# Side-chain changes in a minibinder against a Branchiostoma fatty acid-binding protein

The target was the liver-like fatty acid-binding protein from Branchiostoma.

Target sequence: MPFDLAKGTGTWKGSKRSDNYGEIMAKMGIPADVQAMMKDAEFPIEITVSGNTFTSKATMLGKTSENTFTLGQECEETDPTGNKRKVTYSIEGDTLVSVHPNHDGKGLEVRQTRRWLDDKTLRTEYKCGDLEGWTEMQKI

Starting minibinder, 88 residues: SKDRERQKAGVGILAYMLDDVEDRKILREGMLPNKEYLEVAKEVYKAADRFTAEELQRLAKEGLKLVKAGEKDPSALREEVEELLRSK

The predicted pose of the binder on its target:
């Protein structure tokens, strides 16, 4: 079955991650203070899907950030640190793939491949240079 | 250590409340190497759920002002934190 983007509509939170996720975040250029903040401040992510476009909205400490993506189009995302990055989302079989061609501002390509484990669990596999890791998100 | 992680998390919270990416960098770079600023950041972290977003932004802007001025003593920021908590 092709990846069902519409299943993404809802509210999600992180549930599990590989032991090296801290190393993954550091490789991707996430500062130490942001890593510490995010470790203890789990926040839900609200996803809304309309056709081939989806919006990701997060509220943390009363402040809301929002990113919108359309499949097949290079988009700009703003991360929790306020840094802007180019990303392209596409569907490849049963997976949703995102590619950041320059995640760290120094030429690091980051590829994320997502698949449904069930209707409420999304598995993401990361490839960051020679590092590989994973996370899972749970619908709440 | 957990204390160091809480200090860093407090810096992260304050920087997060600033809109300008360069201001976030300036605040982070000014606070992380300074023990006195780190202690204030830790107190912000410990009490974070008692502040409104607007109050956290005020604290962040005060911290930024002090850091930009080269102030090594965060007493003005510490006093603002204490005053806001007393008003609760």
């Amino acid at each position: 079955m092709p990846f069902d983007l519409a299943k993404g509509t809802g509210t999600w939170k992180g549930s599990k991650r590989s032991d090296n996720y801290g190393e993954i975040m550091a490789k991707m250029g996430i500062p130490a203070d942001v890593q510490a903040m995010m470790k203890d401040a789990e926040f839900p992510i609200e996803i809304t899907v309309s056709g081939n476009t989806f919006t990701s909205k997060a509220t943390m400490l009363g402040k809301t950030s929002e990113n919108t993506f359309t499949l097949g189009q290079e988009c700009e995302e703003t991360d929790p640190t306020g840094n802007k990055r180019k990303v392209t989302y596409s569907i490849e079989g049963d997976t949703l793939v995102s590619v950041h061609p320059n995640h760290d501002g120094k030429g690091l390509e980051v590829r994320q491949t997502r698949r449904w484990l069930d209707d409420k669990t999304l598995r993401t596999e990361y490839k960051c240079g020679d590092l590989e890791g994973w996370t899972e998100m749970q619908k709440i | 250590s957990k204390d160091r992680e809480r200090q860093k998390a407090g810096v992260g919270i304050l920087a997060y409340m600033l809109d300008d990416v360069e201001d976030r960098k300036i605040l982070r770079e000014g606070m992380l190497p300074n023990k006195e600023y780190l202690e204030v950041a830790k107190e912000v972290y410990k009490a974070a759920d008692r502040f409104t977003a607007e109050e956290l932004q005020r604290l962040a802007k005060e911290g930024l002002k002090l850091v930009k001025a080269g102030e090594k003593d965060p007493s003005a920021l510490r006093e603002e934190v204490e005053e806001l908590l007393r008003s609760k």

All structures and binding effects described here are computed estimates that would need confirming by experiment.

## A15S/A48S

The predicted effect of A15S/A48S was an increase in binding over the starting design. In helix 1 of the binder, Ala15 had only grazed target Asp33, whereas serine donated a hydrogen bond to it. Position 48, in helix 3, made no lasting contact with either side chain. The new bond was the likelier cause, although the changes were not tested apart. Both were carried into the working design.

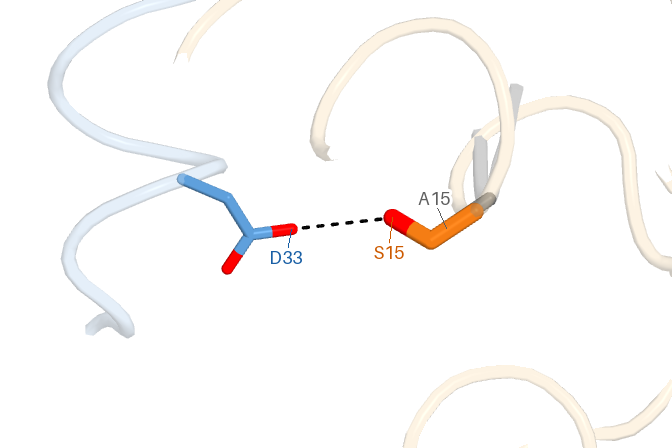
A15S beside target Asp33, with the old side chain gray, the new one orange and the target's residue blue. In every panel, a dashed line is a polar contact in that particular model; the discussion ignores those that don't recur across predictions.

## R24Y

Under R24Y, binding was predicted to be far worse. Arg24, in binder helix 2, had hydrogen-bonded to the backbone of target Pro80 and Thr81, despite lying near the positive charge of target Lys63. Tyrosine lay against target Val34 and Thr81 but made neither bond. Other contacts shifted too, and binder Ser15 lost its bond to target Asp33, suggesting that the rigid ring disturbed the fit beyond its own site. The change was dropped.

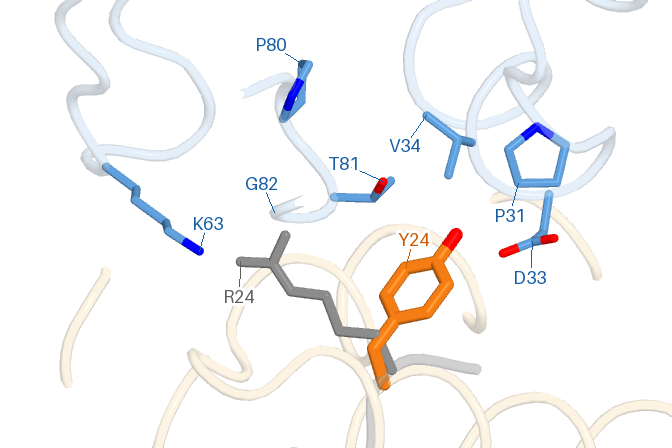
R24Y among target residues including Val34, Lys63, Pro80 and Thr81.

## K8Y/Y16W

K8Y/Y16W, both in helix 1, was computed to destabilize the complex. Binder Tyr16 had nestled among target Met37, Met60, Leu61 and Lys63, hydrogen-bonding to the backbone of Met60 and Lys63. Tryptophan kept the Met60 bond and reached target Ser65, but lost the bonds to Lys63 and the packing against Met37 and Leu61.

At position 8, tyrosine extended lysine's contact with target Ala32 to Asp33, and binder Glu5 gained a salt bridge to target Lys39. A poor fit of the larger indole probably outweighed these gains. Neither change was kept.

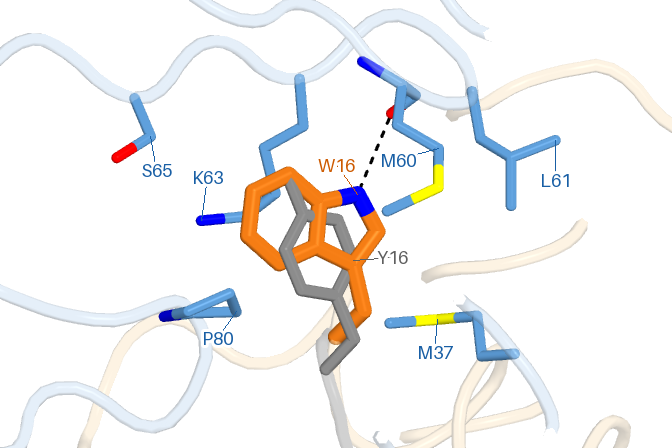
Y16W with target Met37, Met60, Leu61, Lys63, Ser65 and Pro80.

## A9L/V21A

In the A9L/V21A design, predicted binding was greatly diminished. Binder Ala9, in helix 1, had rested against target Ala36, and binder Val21, in helix 2, against target Gly82. The new design could not be placed reliably on the target, so its contacts were unknown. Leucine may have crowded a close approach between helices, or alanine may have left Gly82 uncovered. The working design stood.

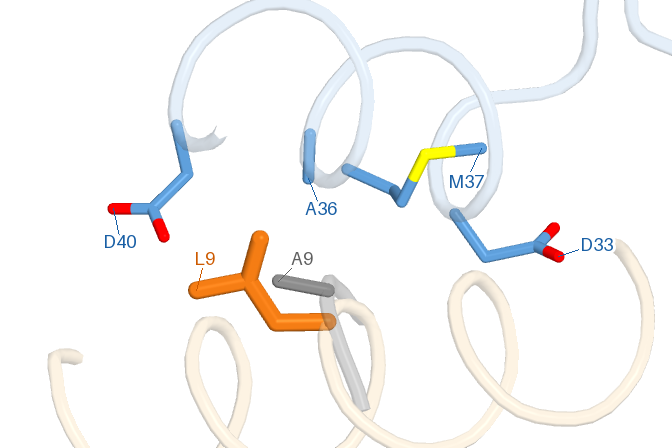
A9L near target Asp33, Ala36, Met37 and Asp40.

## G12R/S15K

For G12R/S15K, the computed result was a large decrease in binding. Binder Gly12 had lightly touched target Asp33 and Met37, while Ser15, a turn further along binder helix 1, bonded to that same aspartate. No dependable model of the new complex emerged. Positive charges can pair with aspartate, but these long side chains probably lacked room, and the serine hydroxyl was gone as well. Both changes were discarded.

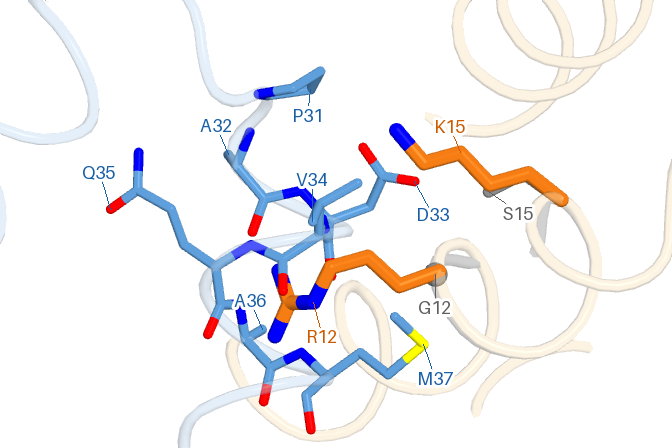
G12R/S15K laid onto the earlier design's pose, alongside target residues Pro31 through Met37.

## V81A

With V81A, binding was expected to be essentially unaffected. This position in binder helix 5 had no persistent contact with the target as valine or alanine, so trimming it took nothing from the interface. The working design retained valine.

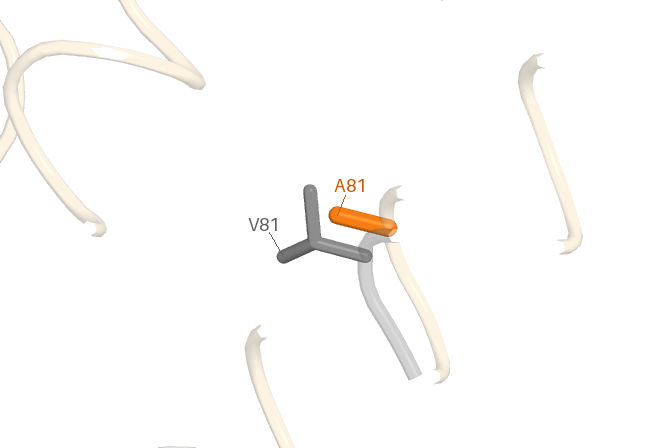
V81A, with no target residue close enough to be drawn.

## E5I/A53M

The modelled outcome of E5I/A53M was a less stable complex. In binder helix 1, Glu5 had skimmed target Ala36, and isoleucine skimmed both Ala36 and Lys39. In binder helix 4, Ala53 had just reached target Leu61, whereas methionine lay against target Gly62 and Lys63. These contacts did not explain the decline, though removing a negative charge near Lys39 may have contributed. The pair was set aside.

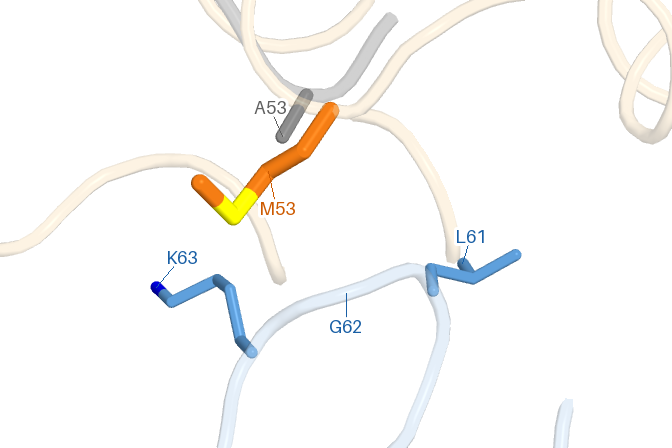
A53M next to target Leu61, Gly62 and Lys63.

## K8Y/R24L

The K8Y/R24L design showed diminished binding in the prediction. Binder Tyr8 again covered target Ala32 and Asp33, and the salt bridge from binder Glu5 to target Lys39 reappeared. Binder Leu24 still touched target Thr81, but its hydrocarbon side chain could not replace arginine's hydrogen bonds to the target backbone. Keeping bulk beside that loop without the bonds may have been costly, though Tyr8 could not be cleared of blame. Neither change was adopted.

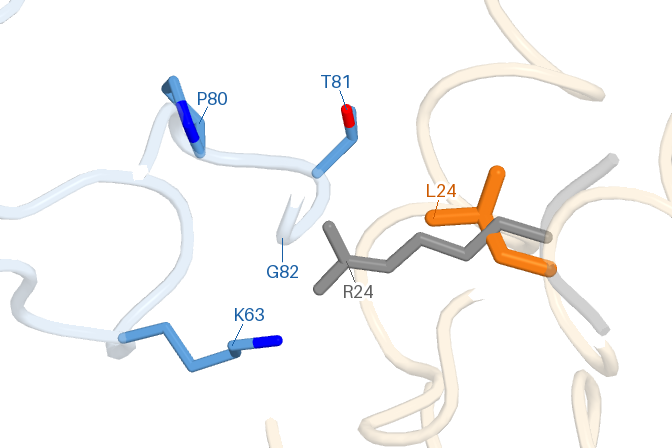
R24L with target Lys63, Pro80, Thr81 and Gly82.

## Y16S/R24Y

Y16S/R24Y brought a large decrease in predicted binding and was not kept. The binding arrangement became too uncertain to read contacts from. Serine was presumably too short to fill the place of binder Tyr16 between target Met37 and Lys63. However, R24Y had already been very damaging alone, so the serine's share could not be judged.

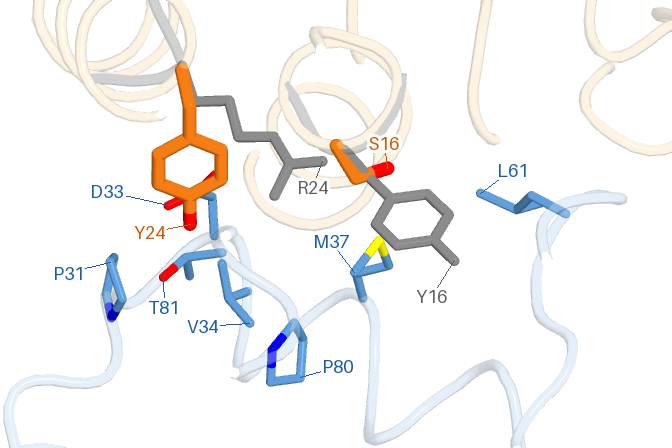
Y16S/R24Y laid onto the earlier design's pose, with target residues including Val34, Met37, Leu61, Pro80 and Thr81.

## Y16L

Under Y16L, modelled binding was worse. Leucine made hydrophobic contact with target Val34 and Met37 but gave up all of tyrosine's packing and hydrogen bonds along target Met60, Leu61 and Lys63. As a single change, it suggested that hydrophobicity was not enough here, and that the reach and polar interactions of tyrosine mattered. Tyr16 stayed in the working design.

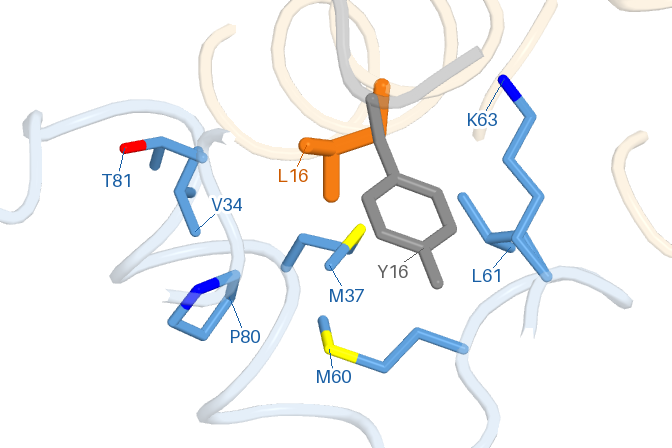
Y16L among target residues including Val34, Met37, Met60, Leu61 and Lys63.

## Y45H

Y45H was predicted to leave the stability of the complex about the same. Tyr45, in binder helix 3, had both leaned on target Asp40 and hydrogen-bonded to it. Histidine kept a hydrogen bond without the packing, which therefore seemed to contribute little. The change was not carried forward.

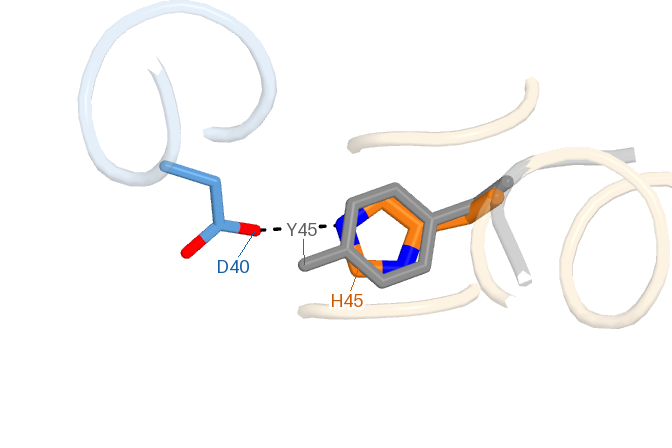
Y45H opposite target Asp40.

## K8D/A9L

In the K8D/A9L design, computed binding was sharply diminished. Binder Lys8 and Ala9 had sat against target Ala32 and Ala36, respectively, and their replacements yielded no trustworthy placement. Aspartate may have been repelled by target Asp33. Both designs containing Leu9 had also fared badly, consistent with limited room there, although neither isolated that change. The working design was unaltered.

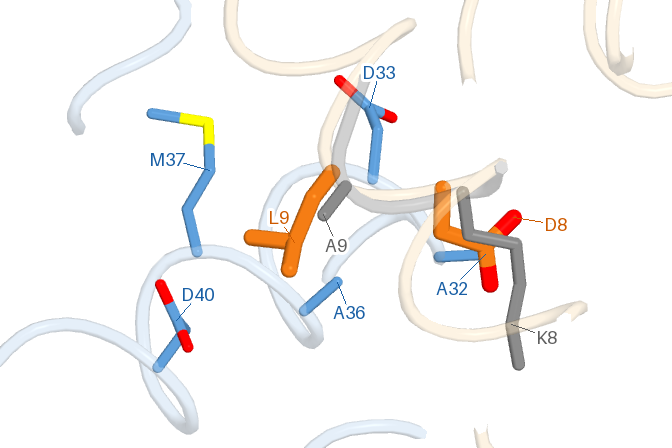
K8D/A9L facing target Ala32, Asp33, Ala36, Met37 and Asp40.

## V21I/Y45E

The predicted effect of V21I/Y45E was a decrease in binding. Binder Ile21 covered target Gly82 as valine had. Binder Glu45 remained against target Asp40, but exchanged tyrosine's hydrogen bond for a close approach of two negative charges. Repulsion was the more obvious explanation, though a cost from isoleucine could not be excluded. Both changes were left behind.

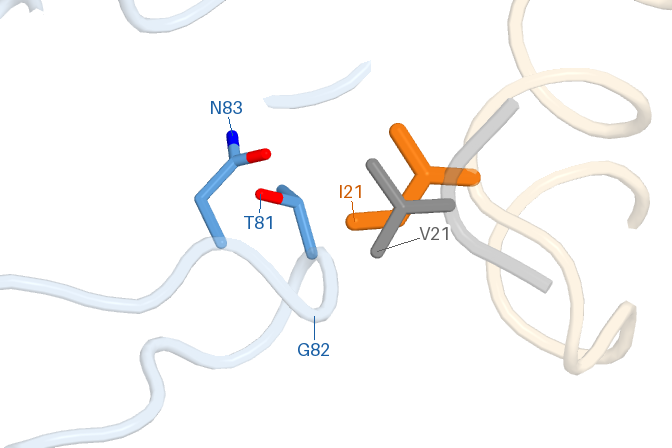
V21I beside target Thr81, Gly82 and Asn83.

## Y45N

With Y45N, binding was computed to be largely unaffected. The shorter asparagine only brushed target Asp40, losing both the hydrogen bond and the packing of binder Tyr45. This implied that the bond was dispensable too: a contact visible in a model need not contribute much. The working design kept tyrosine.

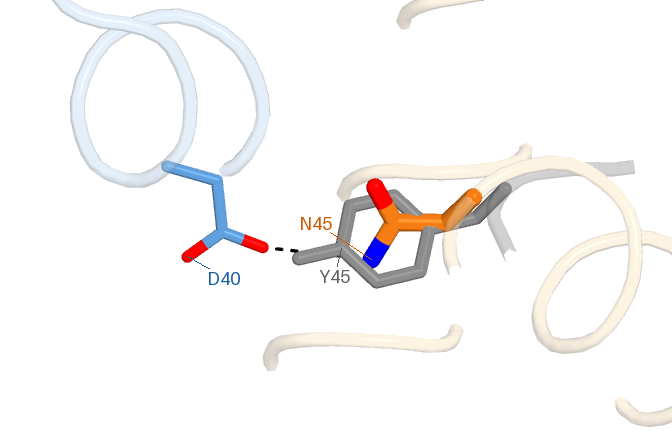
Y45N near target Asp40.

## K8L

K8L was predicted to stabilize the complex. Where binder Lys8 had contacted target Ala32, leucine lay across both Ala32 and Asp33, and binder Glu5 formed a salt bridge with target Lys39. A branched nonpolar side chain probably suited this helical surface, and removing the lysine may have freed Glu5 to pair across the interface. Tyrosine had produced the same contacts, but always alongside another change that could have masked a benefit. K8L joined A15S/A48S in the working design.

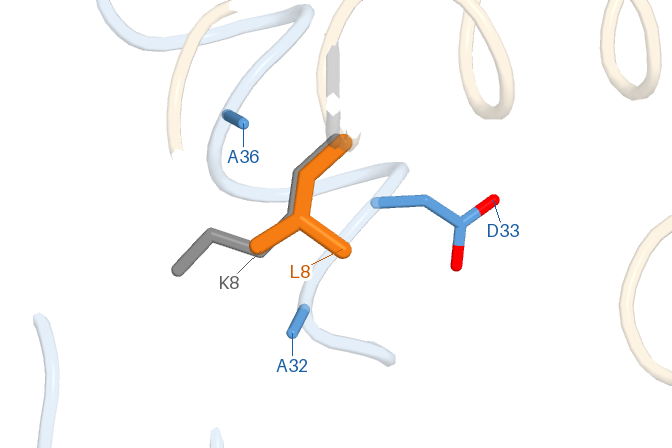
K8L with target Ala32, Asp33 and Ala36.

## V21S/R28V

For the V21S/R28V design, expected binding was greatly diminished. In binder helix 2, Val21 had covered target Gly82, while Arg28 had lain along target Pro31 and Asp33 and formed a salt bridge with the latter. The new complex could not be modelled with confidence. Valine could not supply that salt bridge, and serine offered less nonpolar surface, so either loss or both may have been responsible. The pair was rejected.

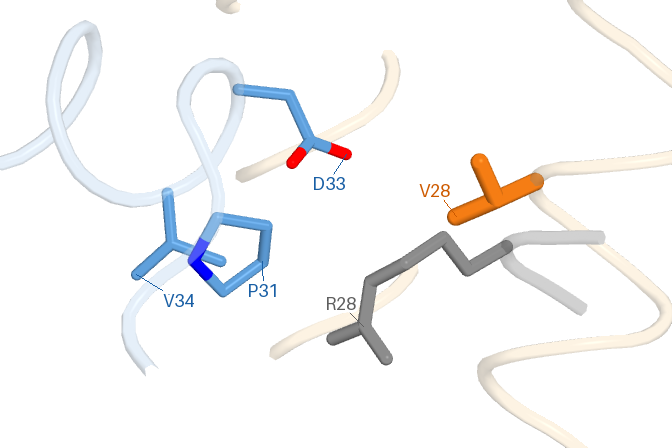
R28V next to target Pro31, Asp33 and Val34.

## E62K

E62K made essentially no difference to predicted binding. Neither glutamate nor lysine at this position in binder helix 4 engaged the target consistently, which probably explained why even a charge reversal was tolerated. It was not retained.

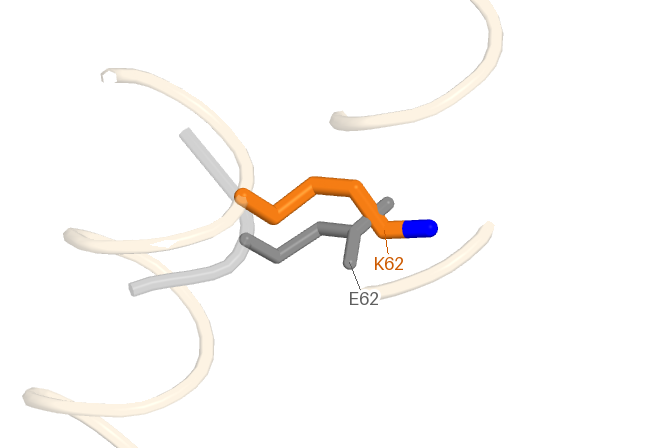
E62K, with no target residue near enough to appear.

## R24A/P33G

Under R24A/P33G, both in helix 2, binding was predicted to be better. In the working design, binder Arg24 had bonded to the backbone of target Pro80 while sitting near target Lys63. Alanine withdrew from the target, giving up the bond but also the like-charge pairing. Tyrosine and leucine had removed that charge too, so any advantage of alanine probably depended on its small size as well.

Binder position 33 had no stable target contact as proline or glycine, but the swap could have altered the helix's shape or flexibility. The gain could not be assigned to either change alone, and both were kept.

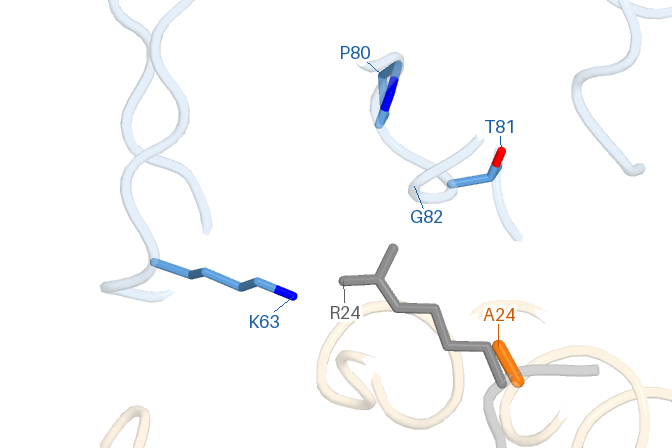
R24A with target Lys63, Pro80, Thr81 and Gly82.

## K8L/A15S/R24A/P33G/A48S together

The best design overall combined these five changes. It was predicted to bind far better than the starting design, and its interface was modelled with confidence.

Final sequence: SKDRERQLAGVGILSYMLDDVEDAKILREGMLGNKEYLEVAKEVYKASDRFTAEELQRLAKEGLKLVKAGEKDPSALREEVEELLRSK

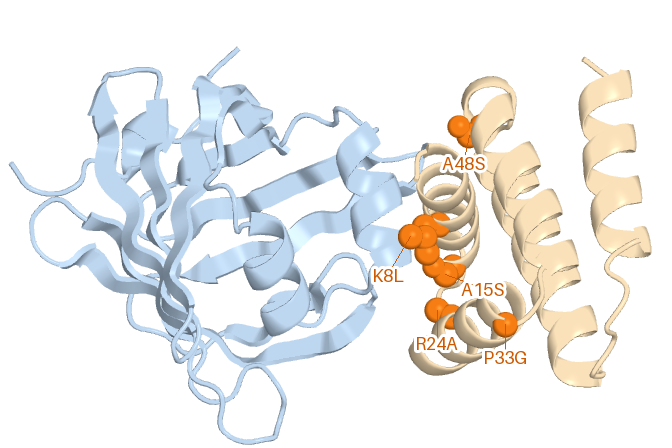
The whole final complex, with the target pale blue, the binder pale orange and the side chains that differ from the start as orange spheres.

## What this target wants from a binder

The predictions favored an interface carried mainly by binder helix 1. Tyrosine was preferred at position 16, where it packed among target Met37, Met60, Leu61 and Lys63 and bonded to the target backbone, with binder Ile13 sharing that hydrophobic patch. Along the target helix, the favored combination was nonpolar leucine at binder position 8, small residues at 9 and 12, and a short hydrogen-bond donor, serine, at 15.

Target Asp33 was a focal point, met by binder Leu8, Val11, Ser15 and the salt-bridging Arg28. Binder Glu5 and Asp19 paired with target Lys39 and Lys63, respectively, and binder Val21 covered target Gly82, although the separate worth of these contacts was not established. At binder position 24, the best design had a small neutral alanine, accompanied by glycine at 33. Position 45 tolerated histidine or asparagine, and the changes at 62 and 81 mattered little.

The predictions disfavored replacing binder Tyr16 and putting a bulky uncharged residue, especially tyrosine, at 24. On the less certain evidence of paired changes, they also argued against large side chains at binder positions 9, 12 and 15, acidic residues at 8 and 45 near the target's aspartates, and giving up Val21 and Arg28 together.